# Side-chain substitutions in an antibody Fv directed at a helix-turn-helix domain

The site on this helix-turn-helix domain from Acidipropionibacterium jensenii posed a mixed chemical problem. Acidic side chains, costly to bury without a partner, lay among aromatic and aliphatic groups, and a glycine-containing loop offered little besides backbone. One antibody surface had to accommodate all of them.

Target sequence: MTAQREEFLRTEEASEYLGGIPSGSLRAWRHQRKGPKSFKLGGVVRYRKSDLDAWIAQQYETSVVGDEVVTS

Starting Fv: VH: QVQLQQPGAELVKPGASVKLSCKASGYPFLLSTMHWVKQRPGRGLEWIGRINPLFGFTKYNEKFKSKATLTVDKPSSTAYMQLSSLTSEDSAVYYCARSEIRLTPSMDYWGQGTTVTVSS VL: QAVVTQESALTTSPGETVTLTCRSSTGAVTTSHKANWVQEKPDHLFTGLIGGTSDRFPGVPARFSGSLIGNKAALTITGAQTEDEAIYFCALSKSFITVFGGGTKLTVL

A model of the two together, with the target as the first chain:
Amino acid sequence: MTAQREEFLRTEEASEYLGGIPSGSLRAWRHQRKGPKSFKLGGVVRYRKSDLDAWIAQQYETSVVGDEVVTS
Amino acid sequence: QVQLQQPGAELVKPGASVKLSCKASGYPFLLSTMHWVKQRPGRGLEWIGRINPLFGFTKYNEKFKSKATLTVDKPSSTAYMQLSSLTSEDSAVYYCARSEIRLTPSMDYWGQGTTVTVSS
Amino acid sequence: QAVVTQESALTTSPGETVTLTCRSSTGAVTTSHKANWVQEKPDHLFTGLIGGTSDRFPGVPARFSGSLIGNKAALTITGAQTEDEAIYFCALSKSFITVFGGGTKLTVL
């Protein structure tokens, strides 16, 4: 069962989806009310892929340092 | 237009350290992970580890944990690998390779490699 | 540590279909291994072909496809061309650790 969990990810799947952010970091951020948006479904923490995408884009925007002069 | 620029060669003495660079361009550096790979003649490829430049998280092949240290410099879009306590076993070609963050660990673009020669 | 095994060499002809395989010492290869196929040409020119088992990277010719066959990951070249002569490595990943196979030297005669 690989491709069918698609819109909602468990914490371990979200870790993998985000390029290896440790599951412990995701859990700690949730406890601190930080990190990607999450919710409980049937008592289990879930992450929506679109919320993970939005969160990583936001982290990129806040972490980008200015371009130095680009010489092609 | 994705480019990973590595120096062609490094000549180093046994026992020293060397810091290899990989300058990325043509893509959002912070939205990808960077892998490092060792190639010795007849030995194929060995994965050394990877770094997530946005968050700084690393993962290493256990064989290389005491040998290699991965870092990044965000402003210059440059990944680094420091190799310590060099011996002749460290003479090899070292590549950087990227994967998009959501496609990690699949490596699509590679640098041309830096040849490290450890000799007295 | 897992050992990833590939054919050491294969020979094919232009226009033929050839399949390279990649197996793991720890058991069947599944989609969770995220099989990654990489081509090495002279002079140390490495190019990714396939990631996530079957996802062809942009710009990779459609004749390259990735799949699972039995207990192995597979790279299939449908209609091989002379420029496909190269060394092909597979990489399998588990728990964010990646292991390369020994590489397959493909000769196209």

All structures were computed rather than measured, and whether binding improved, declined or held was likewise predicted computationally. Residues were numbered sequentially along each chain, not by an antibody convention.

In the starting model, heavy-chain CDR-H1 lay against target Tyr60, CDR-H2 covered a largely nonpolar patch around Ile21 and Trp55, and CDR-H3 reached Tyr17, Leu18 and Asp53. Each variant was built on and compared with the incumbent, the best design up to that point. Below, antibody residues carry a chain label; all others belong to the target.

## 1. Heavy-chain T33V

Heavy-chain T33V, in CDR-H1, scored level with the starting design and was not kept. The threonine had only grazed Gly19, whereas valine, with a methyl in place of the hydroxyl, packed against it. Heavy-chain Asn52 gained hydrogen bonds to the Leu18 and Gly19 backbone, but heavy-chain Ile101 lost its backbone bond to Gly19. These changes may have offset each other.

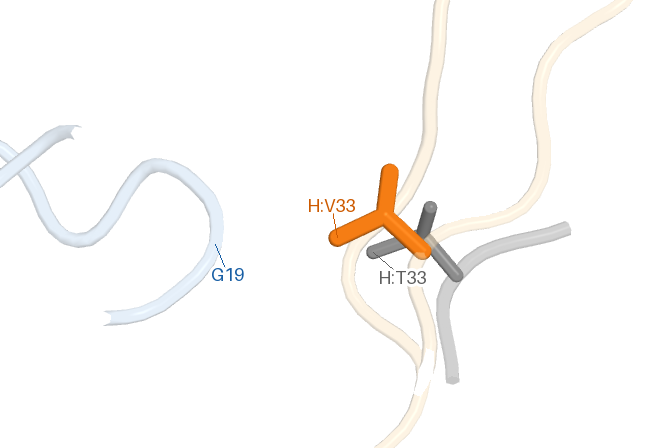
Heavy-chain T33V beside Gly19, with the old side chain gray, the new one orange and the target blue. Here and below, any dashes link polar atoms that lie close in one sampled model; a bond that most other predictions lack is treated as absent in the text.

## 2. Heavy-chain F55R and light-chain T31H

Heavy-chain F55R with light-chain T31H was computed to be unfavorable, and no reliable binding geometry emerged. Heavy-chain Phe55, in CDR-H2, had rested on Ile21, Trp55, Ile56 and Gln59, while the CDR-L1 threonine had made no persistent contact. Placing a charge on that mostly nonpolar patch was the likelier cause, although neither substitution was tested alone.

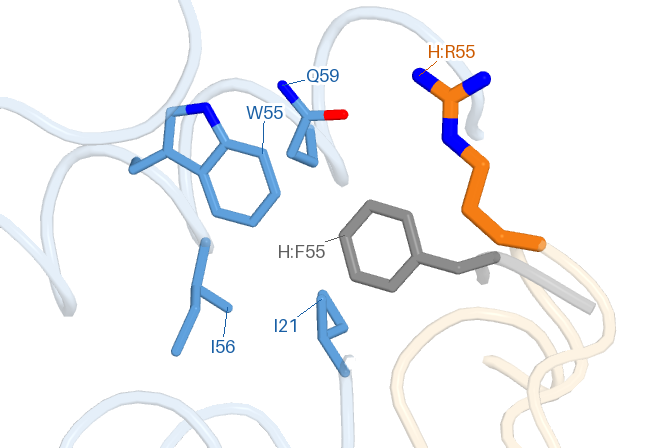
Heavy-chain F55R with Ile21, Trp55, Ile56 and Gln59.

## 3. Heavy-chain T33V and light-chain F96K

The calculation favored heavy-chain T33V combined with light-chain F96K, and this variant became the incumbent. In CDR-L3, the phenylalanine had lain against Glu16 and Gly20. Lysine retained the Gly20 contact, formed a salt bridge with Glu12 and hydrogen-bonded to Ser15. Heavy-chain Arg50 also paired with Glu16, and the rearrangement around Gly19 seen in variant 1 recurred. Because T33V alone had been neutral, the gain probably came from the lysine, whose charge suited this acidic helix.

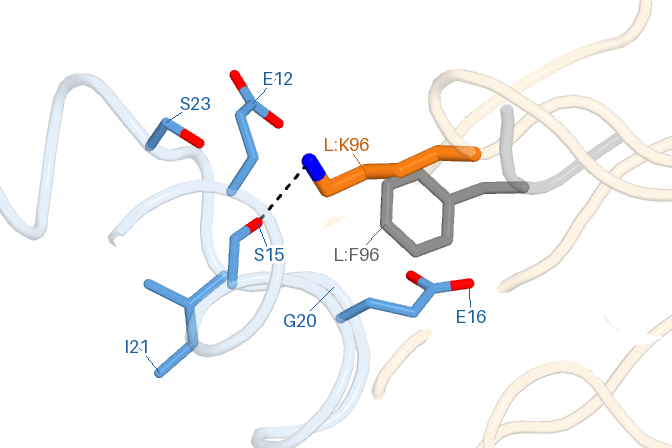
Light-chain F96K with Glu12, Ser15, Glu16 and Gly20.

## 4. Heavy-chain L30D and R50Y, light-chain D55Y

A variant carrying heavy-chain L30D and R50Y and light-chain D55Y scored below the incumbent and could not be placed with confidence. It removed both the CDR-H1 leucine on Tyr60 and the CDR-H2 arginine paired with Glu16; the CDR-L2 aspartate had no lasting contact. Either heavy-chain loss could have contributed.

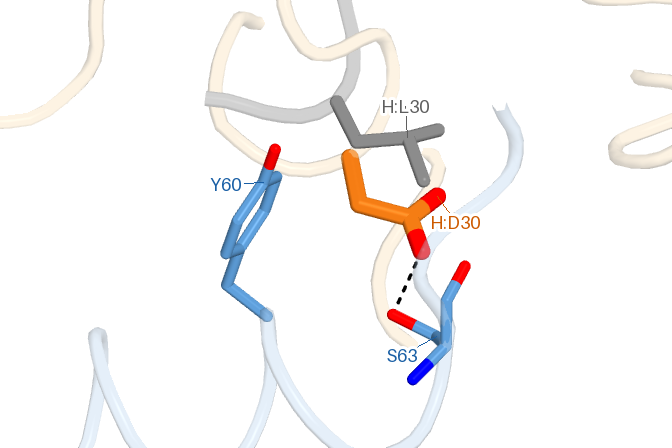
Heavy-chain L30D near Tyr60 and Ser63.

## 5. Heavy-chain P105F

The single substitution heavy-chain P105F was computed to be strongly favorable and was carried forward. Both proline and phenylalanine packed against Glu16 from CDR-H3, but contacts shifted elsewhere. Heavy-chain Phe57 reached Trp29, heavy-chain Arg102 reached Ile56, and heavy-chain Ile101 recovered its backbone bond to Gly19. Meanwhile, heavy-chain Arg50 lost its salt bridge, and heavy-chain Leu54 and Phe55 left Ile56. The larger ring, or release of proline's backbone constraint, may have seated the loop better.

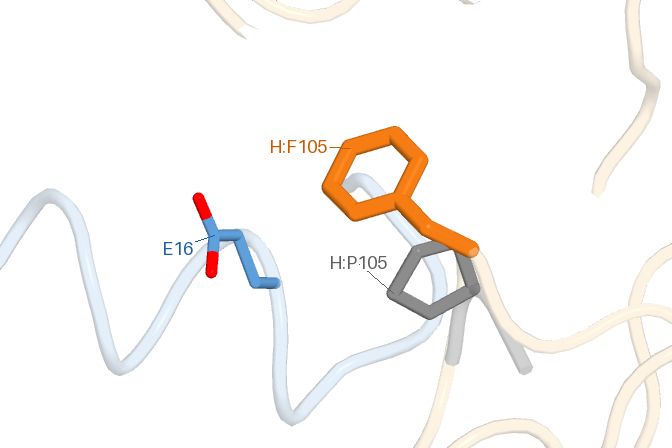
Heavy-chain P105F against Glu16.

## 6. Heavy-chain L31M, V33L and L54H

Together, heavy-chain L31M, V33L and L54H were strongly disfavored by the calculation, which left the complex poorly defined. The original residues had contacted Tyr60, Gly19 and Gln59, respectively. Leucine may have crowded the glycine loop, or histidine may have fitted poorly against Gln59, but the effects could not be separated.

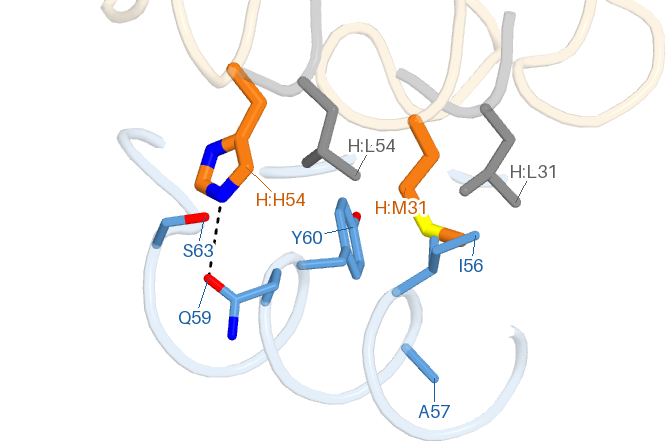
Heavy-chain L54H and L31M near Ile56, Gln59 and Tyr60.

## 7. Heavy-chain R102I and F105Y, light-chain K34R

Heavy-chain R102I and F105Y with light-chain K34R scored far below the incumbent, without a dependable pose. Heavy-chain Arg102, in CDR-H3, had paired with Asp53 while packing on Tyr17 and Ile56, and isoleucine could not replace that charge. The other, more conservative substitutions both affected partners of Glu16: the heavy-chain ring packed against it and the CDR-L1 lysine salt-bridged to it.

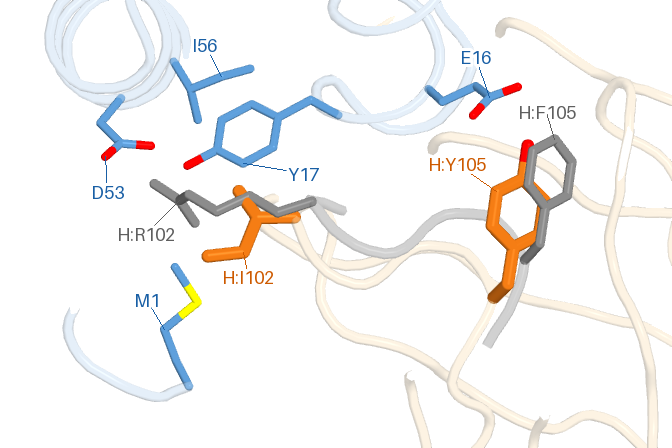
Heavy-chain R102I and F105Y with Glu16, Tyr17, Asp53 and Ile56.

## 8. Heavy-chain L30S and F105R

Pairing heavy-chain L30S with F105R was computed to be highly unfavorable, and the model gave no trustworthy interface. Serine offered less nonpolar surface to Tyr60 than leucine had. Arginine might in principle have paired with Glu16, but it displaced the ring that packed there, and any charge complementarity apparently did not compensate.

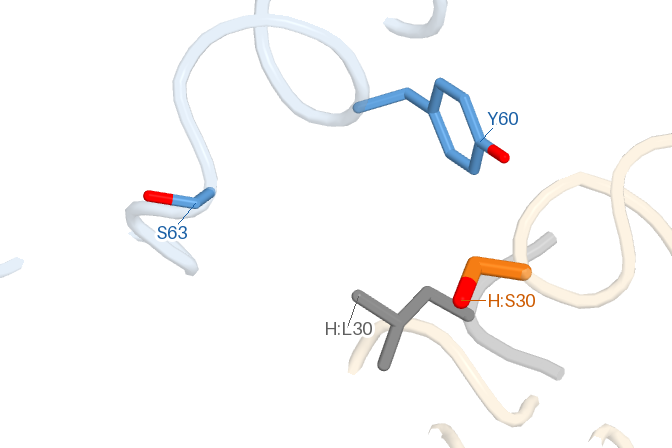
Heavy-chain L30S near Tyr60 and Ser63.

## 9. Heavy-chain L30D and L54T

The calculation strongly disfavored heavy-chain L30D plus L54T, again leaving the binding mode uncertain. The leucines had lain against the neighboring helix residues Tyr60 and Gln59. Both replacements were shorter and more polar, which suggested, in agreement with variants 4 and 8, that this helix preferred nonpolar cover.

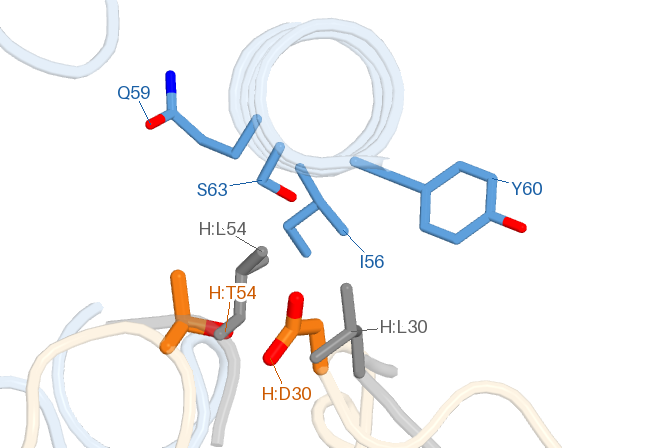
Heavy-chain L54T and L30D with Ile56, Gln59, Tyr60 and Ser63.

## 10. Heavy-chain L54M and F57W

Heavy-chain L54M and F57W, both in CDR-H2, together scored below the incumbent. Methionine kept the leucine's contact with Gln59 and added Tyr60, while tryptophan met Ile21, Pro22 and Trp29 just as phenylalanine had. The contacts did not explain the decline; larger or longer hydrophobic groups were not automatically an advantage.

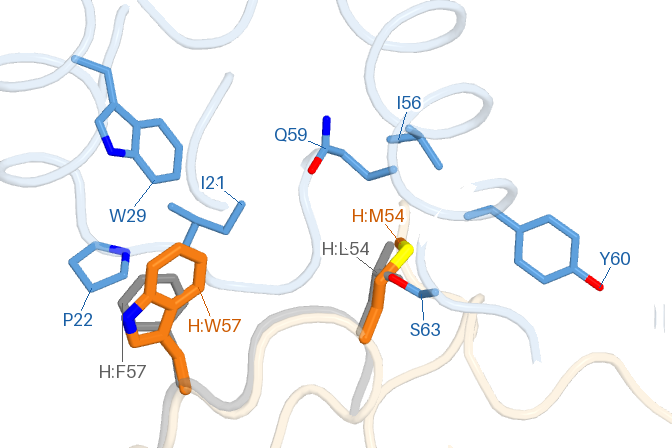
Heavy-chain F57W and L54M with Ile21, Pro22, Trp29, Gln59 and Tyr60.

## 11. Heavy-chain L31W, N52Q and R102F

The combination of heavy-chain L31W, N52Q and R102F was computed to be very unfavorable and yielded no credible placement. It enlarged the residue on Tyr60, lengthened the CDR-H2 amide that had bonded to the Leu18 and Gly19 backbone, and removed the counter-charge for Asp53. Since hydrogen bonds depend closely on geometry, even the extra methylene of glutamine could have mattered.

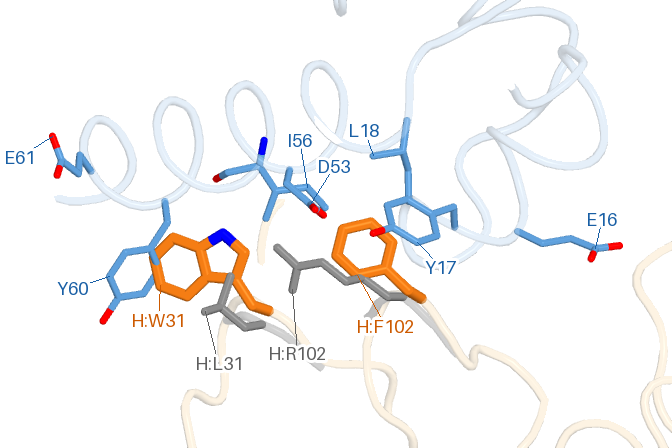
Heavy-chain R102F and L31W, laid onto the earlier design's pose, with Tyr17, Asp53, Ile56 and Tyr60.

## 12. Heavy-chain I101N, R102W and T104R

With heavy-chain I101N, R102W and T104R, the variant scored far below the incumbent and its position on the target was unresolved. In CDR-H3, isoleucine had packed on Leu18 and Ile56, arginine had paired with Asp53, and threonine had hydrogen-bonded to the backbone of Glu16, Gly19 and Gly20. Changing polarity, charge and bulk at once probably disrupted the loop's fit.

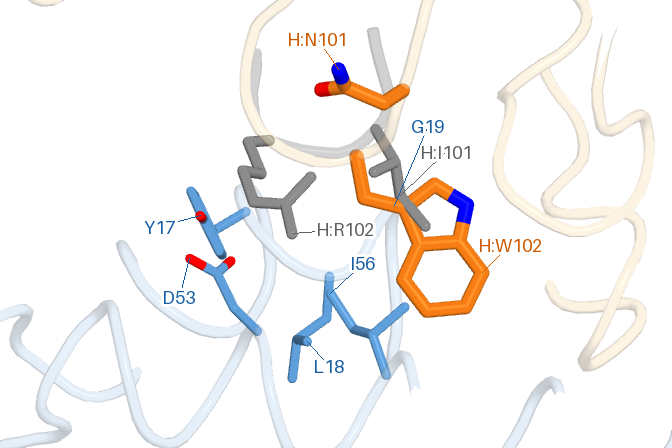
Heavy-chain R102W and I101N with Tyr17, Leu18, Gly19, Asp53 and Ile56.

## 13. Heavy-chain R102K and F105W

Heavy-chain R102K with F105W was strongly disfavored by the calculation. Lysine preserved the Asp53 salt bridge and Tyr17 contact but not the packing on Ile56, and tryptophan hydrogen-bonded to Glu16 where phenylalanine had packed. Heavy-chain Thr104 lost its hold on Gly19 and Gly20, although heavy-chain Phe55 gained Ile56 and heavy-chain Ile101 packed on Gly19. Conserving charge and aromaticity was thus insufficient, perhaps because the new shapes shifted CDR-H3.

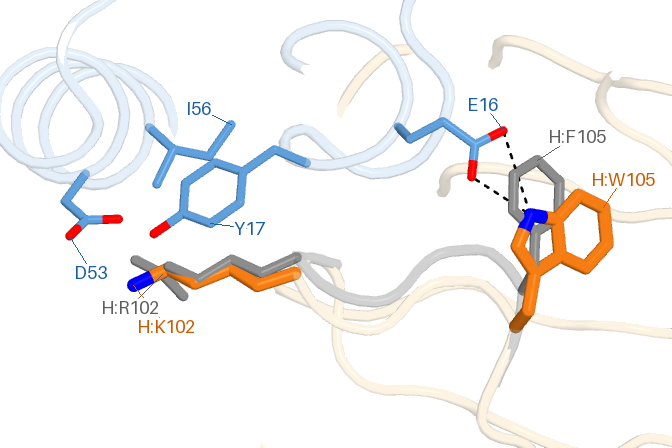
Heavy-chain R102K and F105W with Glu16, Tyr17, Asp53 and Ile56.

## 14. Heavy-chain P53V and T104V, light-chain T98S

Heavy-chain P53V and T104V with light-chain T98S scored above the incumbent and replaced it. Heavy-chain Val104 packed against Glu16 and Gly19, giving up the threonine's hydrogen bonds to the target backbone. The CDR-H2 and CDR-L3 substitutions made no stable contact before or after. A similarly shaped nonpolar group may have been cheaper to bury, but indirect effects of the other two substitutions were equally possible.

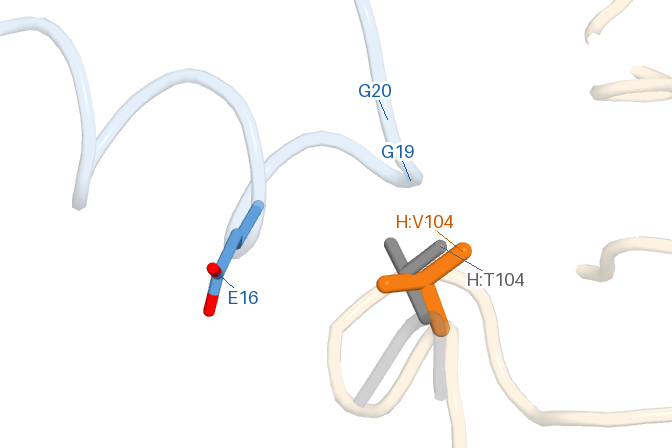
Heavy-chain T104V with Glu16, Gly19 and Gly20.

## 15. Heavy-chain V53T and F105D, light-chain K96L

The calculation disfavored heavy-chain V53T and F105D combined with light-chain K96L. Leucine packed on Glu16 and Gly20 but forfeited the lysine's bonds to Glu12, Ser15 and Ser23. Aspartate lost the ring's contact with the like-charged Glu16, and heavy-chain position 53 remained out of contact. Light-chain Lys34 gained a salt bridge to Glu16, while heavy-chain Arg102 left Ile56. Undoing the two earlier gains at light-chain 96 and heavy-chain 105 plausibly explained the result.

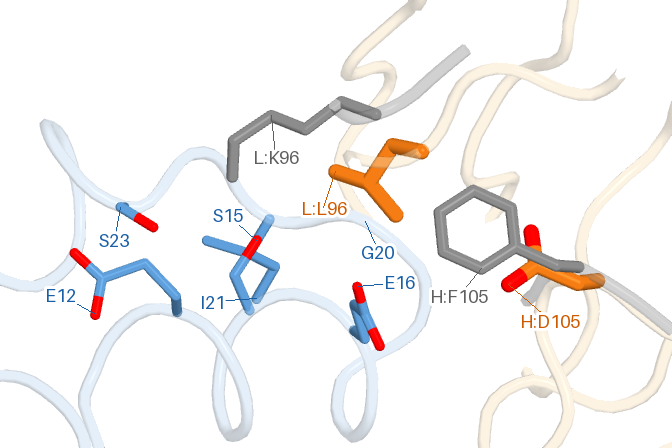
Light-chain K96L and heavy-chain F105D with Glu12, Ser15, Glu16, Gly20 and Ser23.

## 16. Heavy-chain R102L and F105V

Heavy-chain R102L plus F105V was computed to be markedly unfavorable, with no well-defined complex. Leucine could not reproduce the arginine's salt bridge to Asp53, and valine offered Glu16 much less surface than phenylalanine. Both losses probably counted, though their shares were unknown.

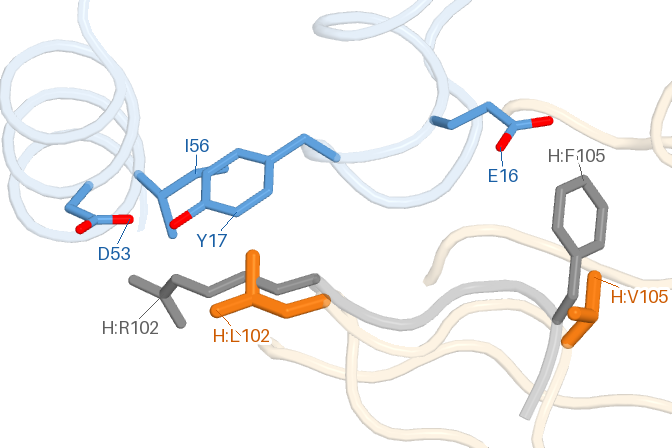
Heavy-chain R102L and F105V with Glu16, Tyr17, Asp53 and Ile56.

## 17. Light-chain H33N and S95D

Light-chain H33N with S95D scored on a par with the incumbent, which was retained. Neither the CDR-L1 nor the CDR-L3 position engaged the target consistently in either design, which probably explained the tolerance.

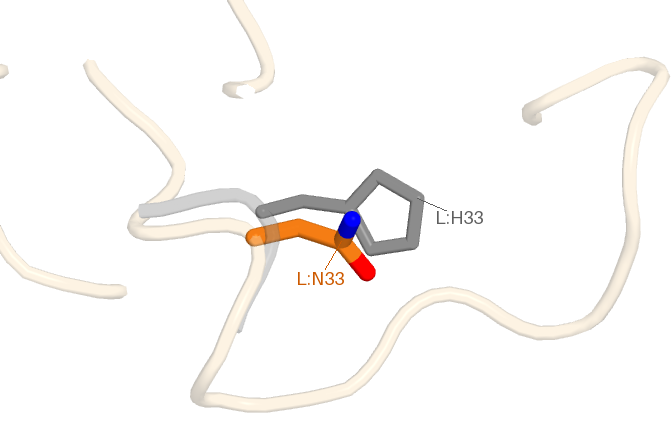
Light-chain H33N, with no target residue close enough to be drawn.

## Final design and requirements of the site

Variant 14 was the best overall, scoring far above the start with a confidently predicted interface. It carried heavy-chain T33V, P53V, T104V and P105F and light-chain F96K and T98S.

Final Fv: VH: QVQLQQPGAELVKPGASVKLSCKASGYPFLLSVMHWVKQRPGRGLEWIGRINVLFGFTKYNEKFKSKATLTVDKPSSTAYMQLSSLTSEDSAVYYCARSEIRLVFSMDYWGQGTTVTVSS VL: QAVVTQESALTTSPGETVTLTCRSSTGAVTTSHKANWVQEKPDHLFTGLIGGTSDRFPGVPARFSGSLIGNKAALTITGAQTEDEAIYFCALSKSKISVFGGGTKLTVL

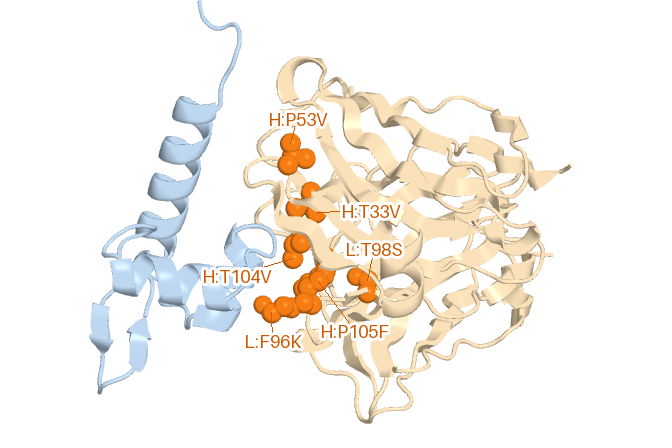
The final complex, with the target pale blue, the Fv pale orange and side chains that differ from the start as orange spheres.

On the acidic helix, the predictions favored lysine at light-chain 96, reaching Glu12, Ser15 and the nearby Ser23, and phenylalanine at heavy-chain 105, packed against Glu16. Along the glycine loop, the preferred design used compact residues: heavy-chain Val33 and Val104 for packing, and heavy-chain Asn52 and the Ile101 backbone for hydrogen bonds. Heavy-chain Arg102 supplied both a charge for Asp53 and a long side chain for Tyr17 and Ile56. The remaining surface was best served by nonpolar groups, with heavy-chain Phe55 and Phe57 over Ile21, Pro22, Trp29 and Trp55, and heavy-chain Leu30, Leu31 and Leu54 along Gln59 and Tyr60.

The predictions argued against polar or charged replacements for those leucines or heavy-chain Phe55, against added bulk for its own sake, and against exchanging heavy-chain Arg102 or Phe105, even for close relatives. These cautions all rested on combined substitutions, so they applied more firmly to each region than to any single position.